Reshaping a nanobody against a YecA family protein

The starting design is a 114-residue nanobody that sits with its CDR2 along an exposed strand of the target, a YecA family protein from Pseudomonadota. The target sequence may cover just one domain, and both chains are numbered sequentially, with no antibody scheme.

Target: MFDDANGPKLIYSKYGGPIEEDGITVEVRIYRLETSNEWTLEVVDDTGTSTVWEGTFSSDREAFIEFKLTVEEEGMVTFLNDPLDSEVAPVVRH

Starting design: QVQLVESGGGLVQAGGSLRLSCAASGSLSSMKKVGWYRQAPGKQRELVAAIHGLTRIKYADSVKGRFTLSRDNAKNTVYLQMNSLKPEDTAVYYCNVEDTYSYWGQGTQVTVSS

The predicted pose of the binder on its target:
């Protein structure tokens, strides 16, 4: 099946775009296939690290609200490239 | 506390596929983060892909579109499907799970030859 190299295009929401908070800038991408009513939420940091919600949203506004709730709860840092930021499990001391 | 057993690594030709598995001794559905990191010789360990909470998957730019992270909560197992492999993907791949603490597997070698 070739002929779909330029298949259904993506429709991007105006709720998306670059957003800066707490000194961190991300690209919020809220999009759907033009053939679908289901929106995808993706957030990309400045290194290209992509955070994608597995589920879809019935409206672009609901996707944006989810982004705002995530920032409120976890901070913008949740979207950054995060190589080794957690405490390692305790070891026995002697 | 949490033990992680990795499998599925090996030698593969460029363009090939591998599927890594990581079986956990505890429930993965209660973890804040579950995923894979990798480290090539002489390089820093870097994120490959990770599930955050129950609904979000983070992918490094270098693997986006080629690697897919998934999990089977009934088997407490997380999978990394690696397609369109390149020599640059050669590394030791580590399973990582996190709650208050971070737990690591021993690593599995992936070698991609041209």
């Amino acid at each position: 099946m070739f002929d779909d190299a330029n298949g259904p295009k993506l429709i991007y929401s105006k709720y998306g775009g670059p957003i800066e908070e707490d000194g961190i800038t991300v690209e919020v991408r809220i999009y759907r296939l033009e053939t679908s009513n289901e929106w995808t939420l993706e957030v990309v940091d400045d290194t290209g690290t992509s955070t994608v919600w597995e589920g879809t949203f019935s409206s672009d506004r609901e996707a944006f609200i989810e982004f705002k709730l995530t920032v409120e709860e976890e901070g913008m840092v949740t979207f950054l490239n995060d190589p080794l930021d957690s405490e390692v499990a305790p070891v026995v001391r002697h | 506390q949490v033990q992680l057993v990795e499998s599925g690594g090996g030698l593969v030709q460029a363009g090939g596929s591998l599927r890594l598995s990581c079986a956990a001794s505890g429930s993965l559905s209660s973890m804040k983060k579950v995923g894979w990191y990798r480290q090539a010789p002489g390089k820093q360990r870097e994120l490959v892909a990770a599930i955050h909470g129950l609904t979000r998957i983070k992918y490094a730019d270098s693997v986006k579109g080629r690697f897919t992270l998934s999990r089977d909560n009934a088997k407490n197992t997380v999978y990394l499907q690696m397609n369109s492999l390149k020599p640059e993907d050669t590394a030791v791949y580590y399973c990582n799970v996190e709650d208050t603490y971070s737990y690591w597997g021993q690593g599995t070698q992936v070698t991609v030859s041209s």

Every structure here is computed, and every effect on binding comes from a model's assessment of the interface, not from measurement.

The binder's Thr55, Ile57 and Tyr59 form backbone hydrogen bonds with the target's Glu54, Val52 and Ser50, respectively, much as neighboring strands do in a sheet. Between them, binder residues Arg56 and Lys58 reach toward the target's Glu74 and Thr78. CDR3 lies along the target's Asp85 to Pro90, while CDR1 and the framework add further contacts. Each round makes a substitution in the running best, initially this design.

Round 1 is Y103L, in CDR3, and computed binding stays about level. The binder's Tyr103 rests against the target's Ala89, whereas leucine finds no lasting partner. The pose moves, and the binder's Tyr101 and Ser102 lose contacts with target residues Glu87 and Ala89, which suggests these add little. The starting design stays.

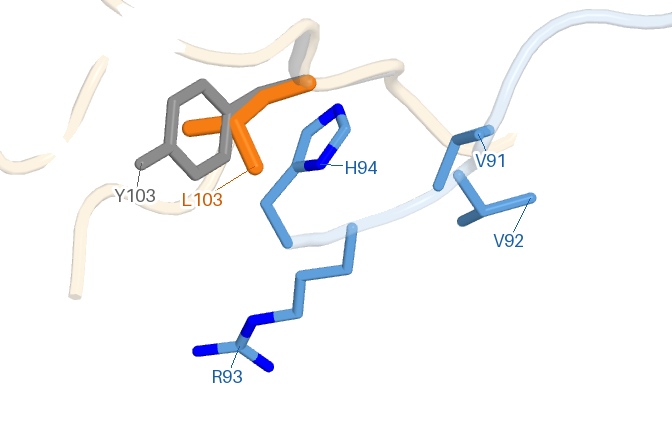
Y103L near target residues Val91 to His94, with the old binder overlaid on the new pose, the old side chain gray, the new one orange and the target's residues blue. Dashes in these pictures mark polar contacts in a single prediction; a bond that most other predictions lack is treated as absent in the text.

Round 2, R56I in CDR2, brings a large predicted loss. Arg56 lies across the target's Thr51 and Trp53 and forms a salt bridge with its Glu74. Isoleucine is greasy enough for such packing but is short and uncharged, and the model can no longer place the binder with confidence. Arginine is kept.

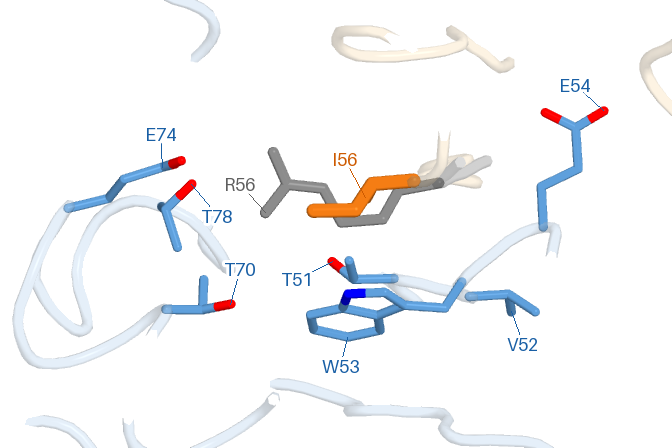
R56I beside target residues Thr51, Trp53 and Glu74.

In round 3, Y101E performs much like the running best in silico and is not adopted. The CDR3 tyrosine touches the target's Ala89 and Pro90, but glutamate holds on to nothing. As the pose adjusts, the binder's Ser102 loses its backbone hydrogen bonds, and its Lys64 trades a salt bridge with the target's Glu42 for a hydrogen bond to the Gly48 backbone.

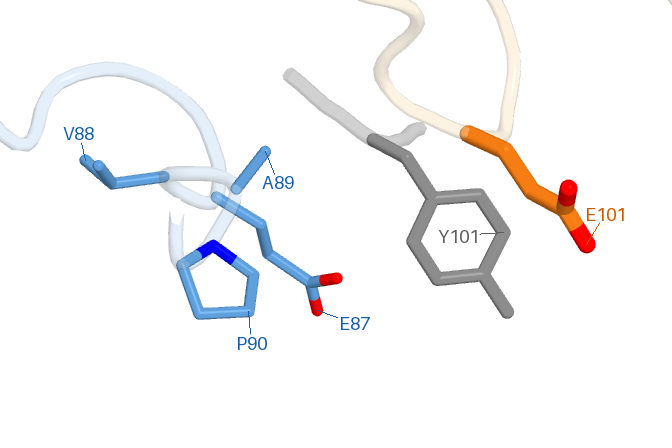
Y101E alongside target residues Glu87 to Pro90.

Round 4 tries E98Y, with no clear change in computed binding. Glu98, in CDR3, hydrogen-bonds to the target's Ser86 but sits near the like-charged Asp85. Tyrosine gives up both the bond and the repulsion, which may offset each other. Neighboring CDR3 contacts loosen, the binder's Lys64 makes the same trade as before, and the running best stands.

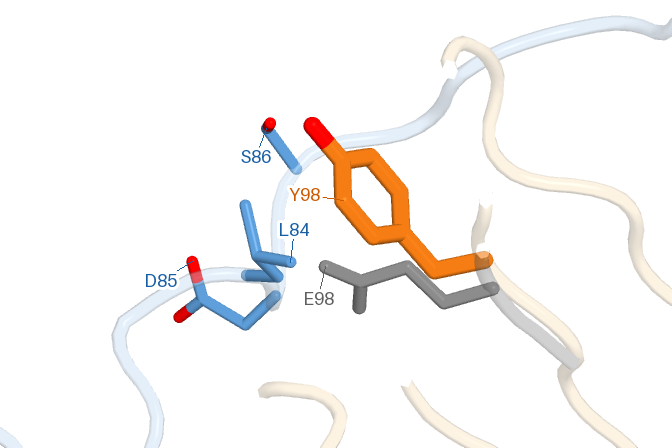
E98Y near target residues Leu84, Asp85 and Ser86.

With R56P in round 5, computed binding goes down sharply. Proline cannot span the target's Thr51 and Trp53 to reach Glu74, and no reliable pose emerges. Its ring may also distort the strand, but isoleucine fares as badly, so the likelier shared cause is losing arginine's reach and charge. Arg56 remains.

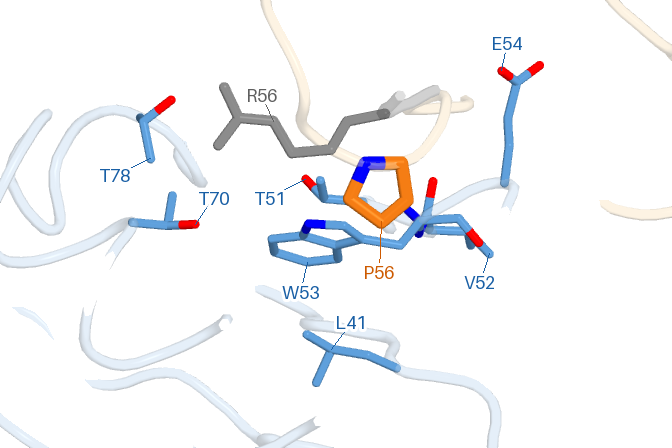
R56P near target residues Thr51, Trp53 and Thr78, with the variant overlaid on the earlier pose.

Round 6 makes H52I, in CDR2, which outperforms the starting design in silico and becomes the running best. Neither histidine nor isoleucine stays in touch with the target. The binder resettles, shedding the bridge from its Lys64 to the target's Glu42 and more CDR3 contacts. These changes do not explain the gain, though the substitution might affect how CDR2 is held.

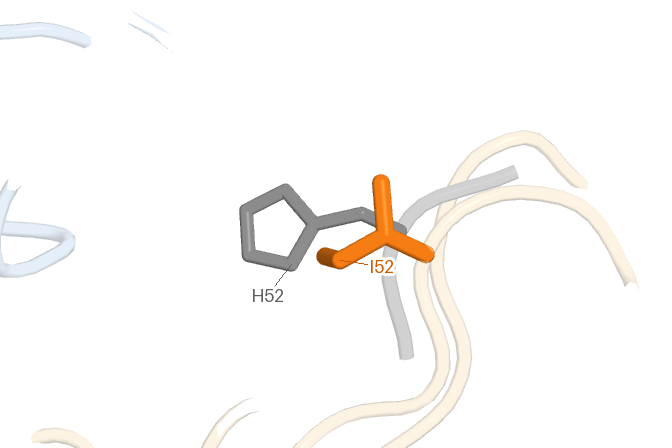
H52I, with no target residue near enough to draw.

Y59V, in round 7, is predicted to bind more tightly and is carried forward. Tyrosine and valine make the same backbone hydrogen bond with the target's Ser50 at this CDR2 position. The pose shifts, so dropping the bulky ring may let the binder sit more comfortably, but no new contact shows why.

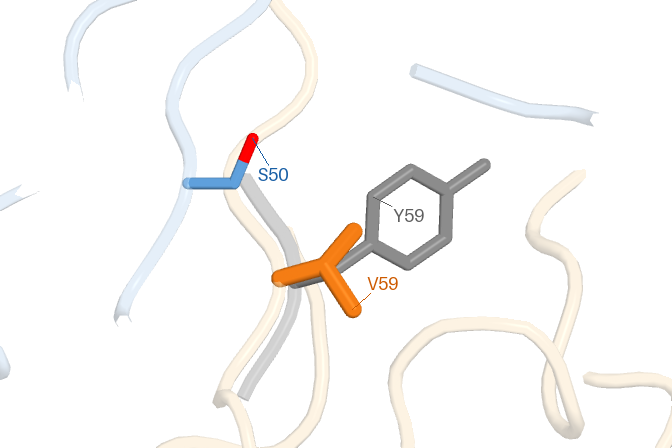
Y59V next to the target's Ser50.

Round 8 follows with V59M, and computed binding holds steady. Methionine keeps the backbone bond to the target's Ser50. Since a flexible chain does as well as a branched one, valine's particular shape is probably not the source of the earlier gain. Val59 stays.

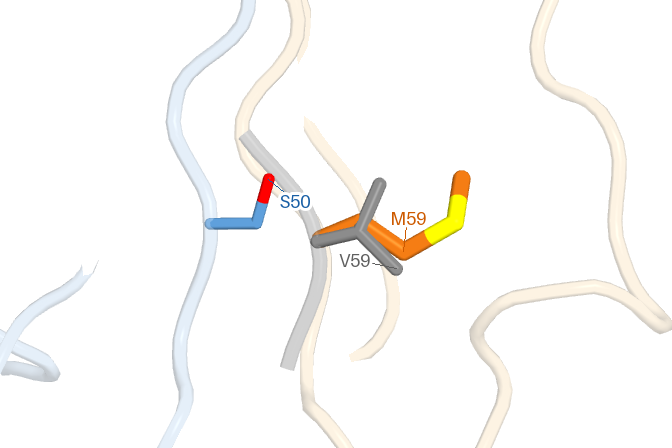
V59M next to the target's Ser50.

Round 9, K58Y, underperforms by a wide margin in silico. In the running best, this CDR2 lysine lies against the target's Thr49 and Phe79 and donates hydrogen bonds to the backbone of Thr78 and Leu80. A rigid tyrosine is a poor substitute for a flexible, amine-tipped chain, and the binder's placement becomes uncertain. Lysine is retained.

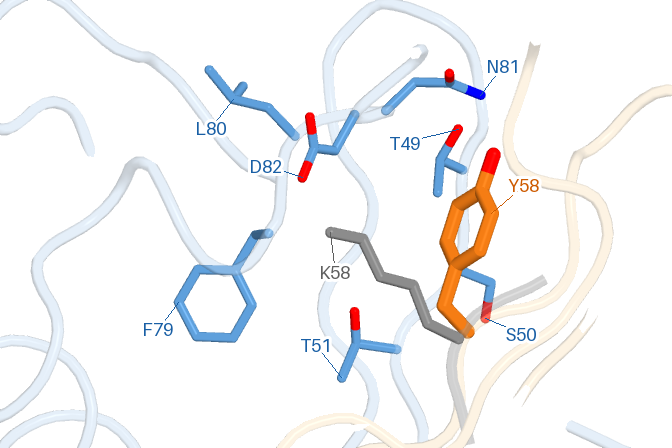
K58Y near target residues Thr49, Phe79 and Leu80, with the variant overlaid on the earlier pose.

Y101N, in round 10, brings neither a predicted gain nor a loss. By now Tyr101 has no persistent contact with the target, and the smaller, polar asparagine makes none either. The running best is unchanged.

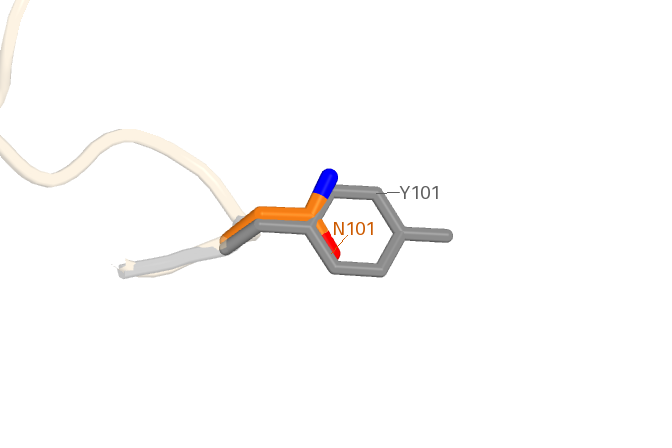
Y101N, with the old binder overlaid on the new pose and no target residue within drawing range.

Round 11 tests E98V, which is predicted to bind about as well as the running best. Valine removes the negative charge near the target's Asp85, and in the altered pose the backbone of the binder's Leu47 hydrogen-bonds to the target's Asn81. Both look helpful, yet they bring no clear advantage, and Glu98 stays.

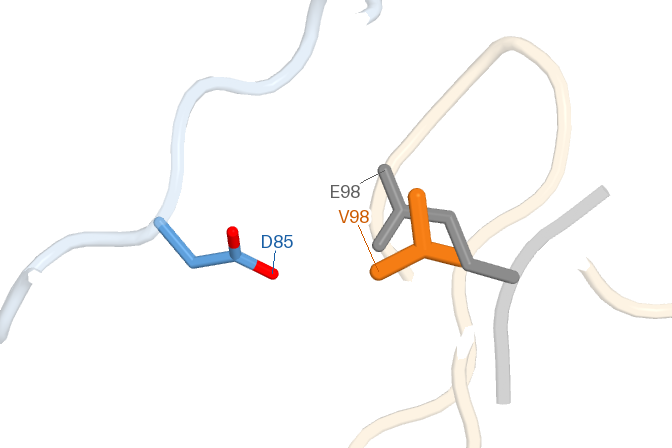
E98V near the target's Asp85.

In round 12, S102R leaves computed binding essentially where it was. Ser102 no longer engages the target, while the longer arginine reaches its Ala89. Touching so small a side chain apparently adds little, and the substitution is set aside.

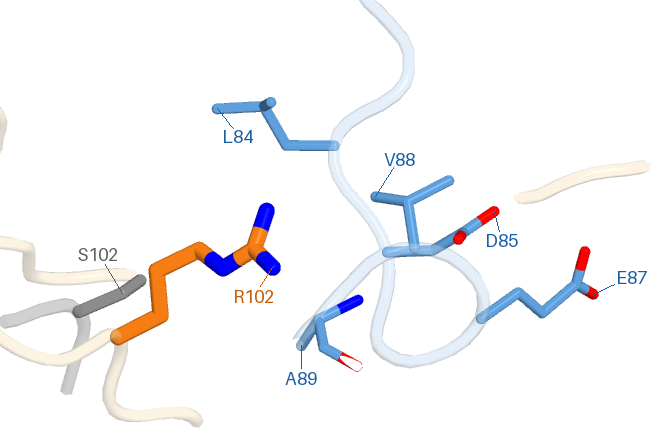
S102R alongside target residues Asp85, Glu87 and Ala89.

Round 13, Y101Q, is also a draw in silico. Where tyrosine has no stable contact, glutamine just grazes the target's Val88 in a shifted pose. Acidic and neutral polar replacements have now made no real difference here, and Tyr101 remains.

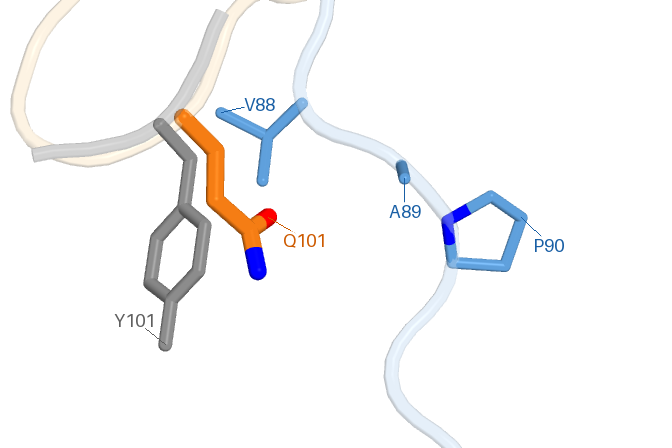
Y101Q near target residues Val88, Ala89 and Pro90.

K58L, in round 14, is predicted to bind far more weakly. Leucine still meets the target's Thr49, but the pose moves, and the contact with Phe79 and the hydrogen bonds to the Thr78 and Leu80 backbone disappear. Together with the tyrosine result, this suggests that hydrophobic bulk cannot replace lysine's reach and charged tip. Lys58 is kept.

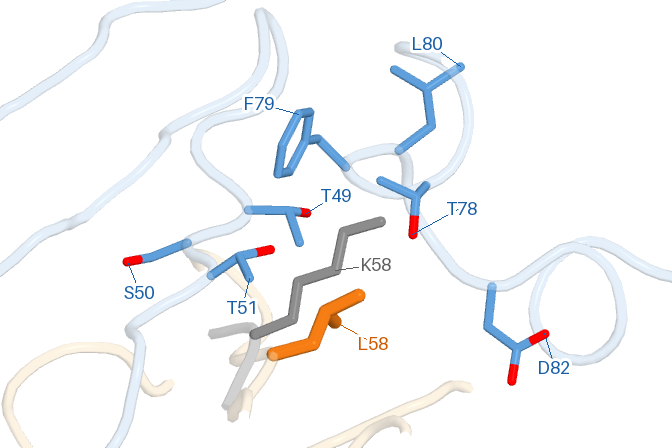
K58L among target residues Thr49, Thr78, Phe79 and Leu80.

Round 15 introduces L54N, in CDR2, and computed binding goes up, making it the running best. Leucine and asparagine both only brush the target's Glu54. The new contact is nearby, where the binder's Arg56 gains a hydrogen bond to the target's Thr78. Asparagine often suits tight turns, so it may help the loop position that arginine.

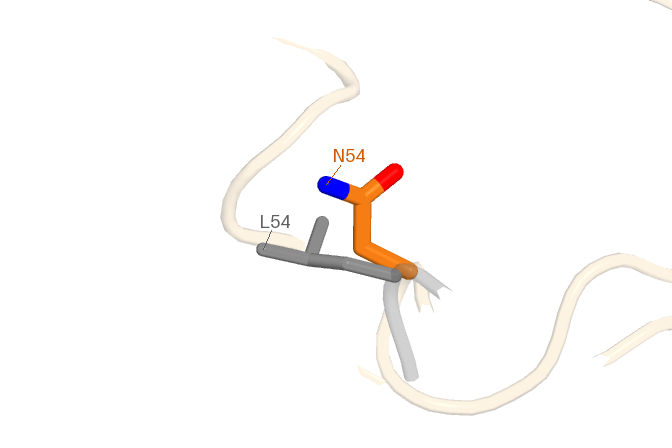
L54N, with no target residue close enough to show.

With S102W in round 16, predicted binding is about the same. Unlike the unengaged serine, tryptophan leans on the target's Ser86 and hydrogen-bonds to its backbone. Meanwhile the binder's Arg56 loses its bond to the target's Thr78, possibly cancelling any benefit. Ser102 stays.

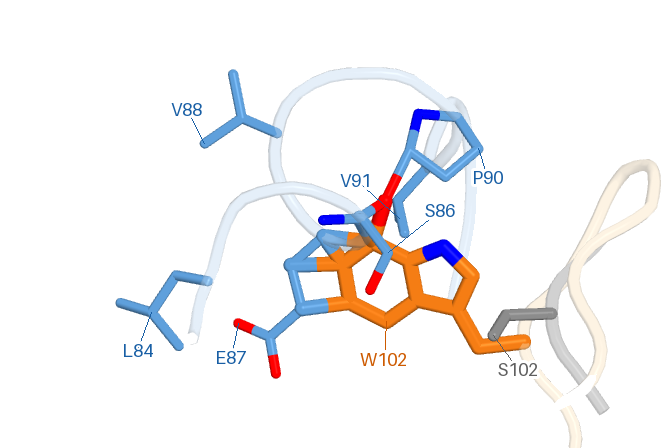
S102W near target residues Leu84, Ser86 and Pro90.

Round 17, I57T, gives a predicted loss and is not kept. Both residues maintain CDR2's backbone bond with the target's Val52, but isoleucine presses against the target's Glu54, whereas threonine hydrogen-bonds to it. The binder's Arg71 loses its salt bridge to that glutamate, and its Arg56 loses the bond to the target's Thr78. The new polar contact seems a poor exchange for the packing and bonds it displaces.

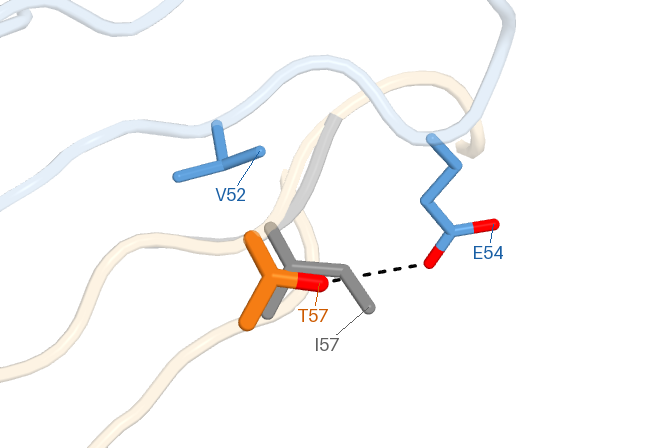
I57T beside target residues Val52 and Glu54.

The best design overall carries H52I, Y59V and L54N. It far outperforms the starting design in silico, with a confidently modelled interface.

Final design: QVQLVESGGGLVQAGGSLRLSCAASGSLSSMKKVGWYRQAPGKQRELVAAIIGNTRIKVADSVKGRFTLSRDNAKNTVYLQMNSLKPEDTAVYYCNVEDTYSYWGQGTQVTVSS

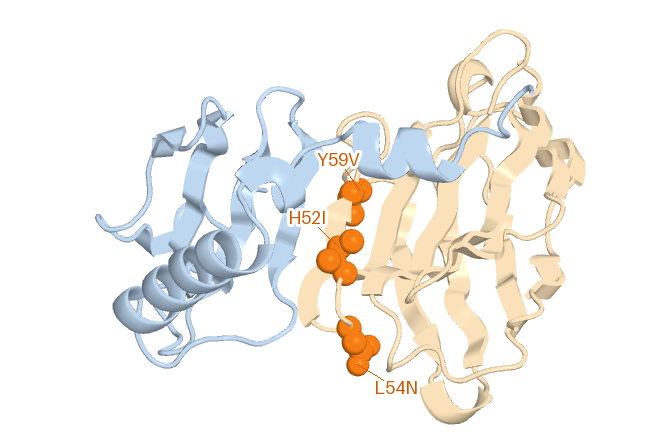
The whole final complex, with the target pale blue, the binder pale orange and the side chains that differ from the start shown as orange spheres.

For this target, the predictions favor a CDR2 that pairs through its backbone, at positions 55, 57 and 59, with the target's strand from Ser50 to Glu54. Position 56 wants arginine, long enough to cross the target's Thr51 and Trp53 and reach Glu74 and Thr78. Position 58 wants lysine, lying against the target's Thr49 and Phe79 and bonding to the backbone of Thr78 and Leu80. Hydrophobic isoleucine is preferred to threonine at 57, and valine or methionine to tyrosine at 59. Isoleucine at 52 and asparagine at 54 are favored too, probably for indirect reasons.

Around this core, the binder's Lys33 and Arg71 form modelled salt bridges with the target's Asp85 and Glu54, and its Asp61 and Lys64 touch the target's Gly48 and Ser50, though none of these positions was varied. The predictions give little reason to chase extra CDR3 contacts, since no substitution tried at 98, 101, 102 or 103 made a clear difference. Above all, they argue against exchanging the long, positively charged side chains at 56 and 58 for uncharged, hydrophobic ones.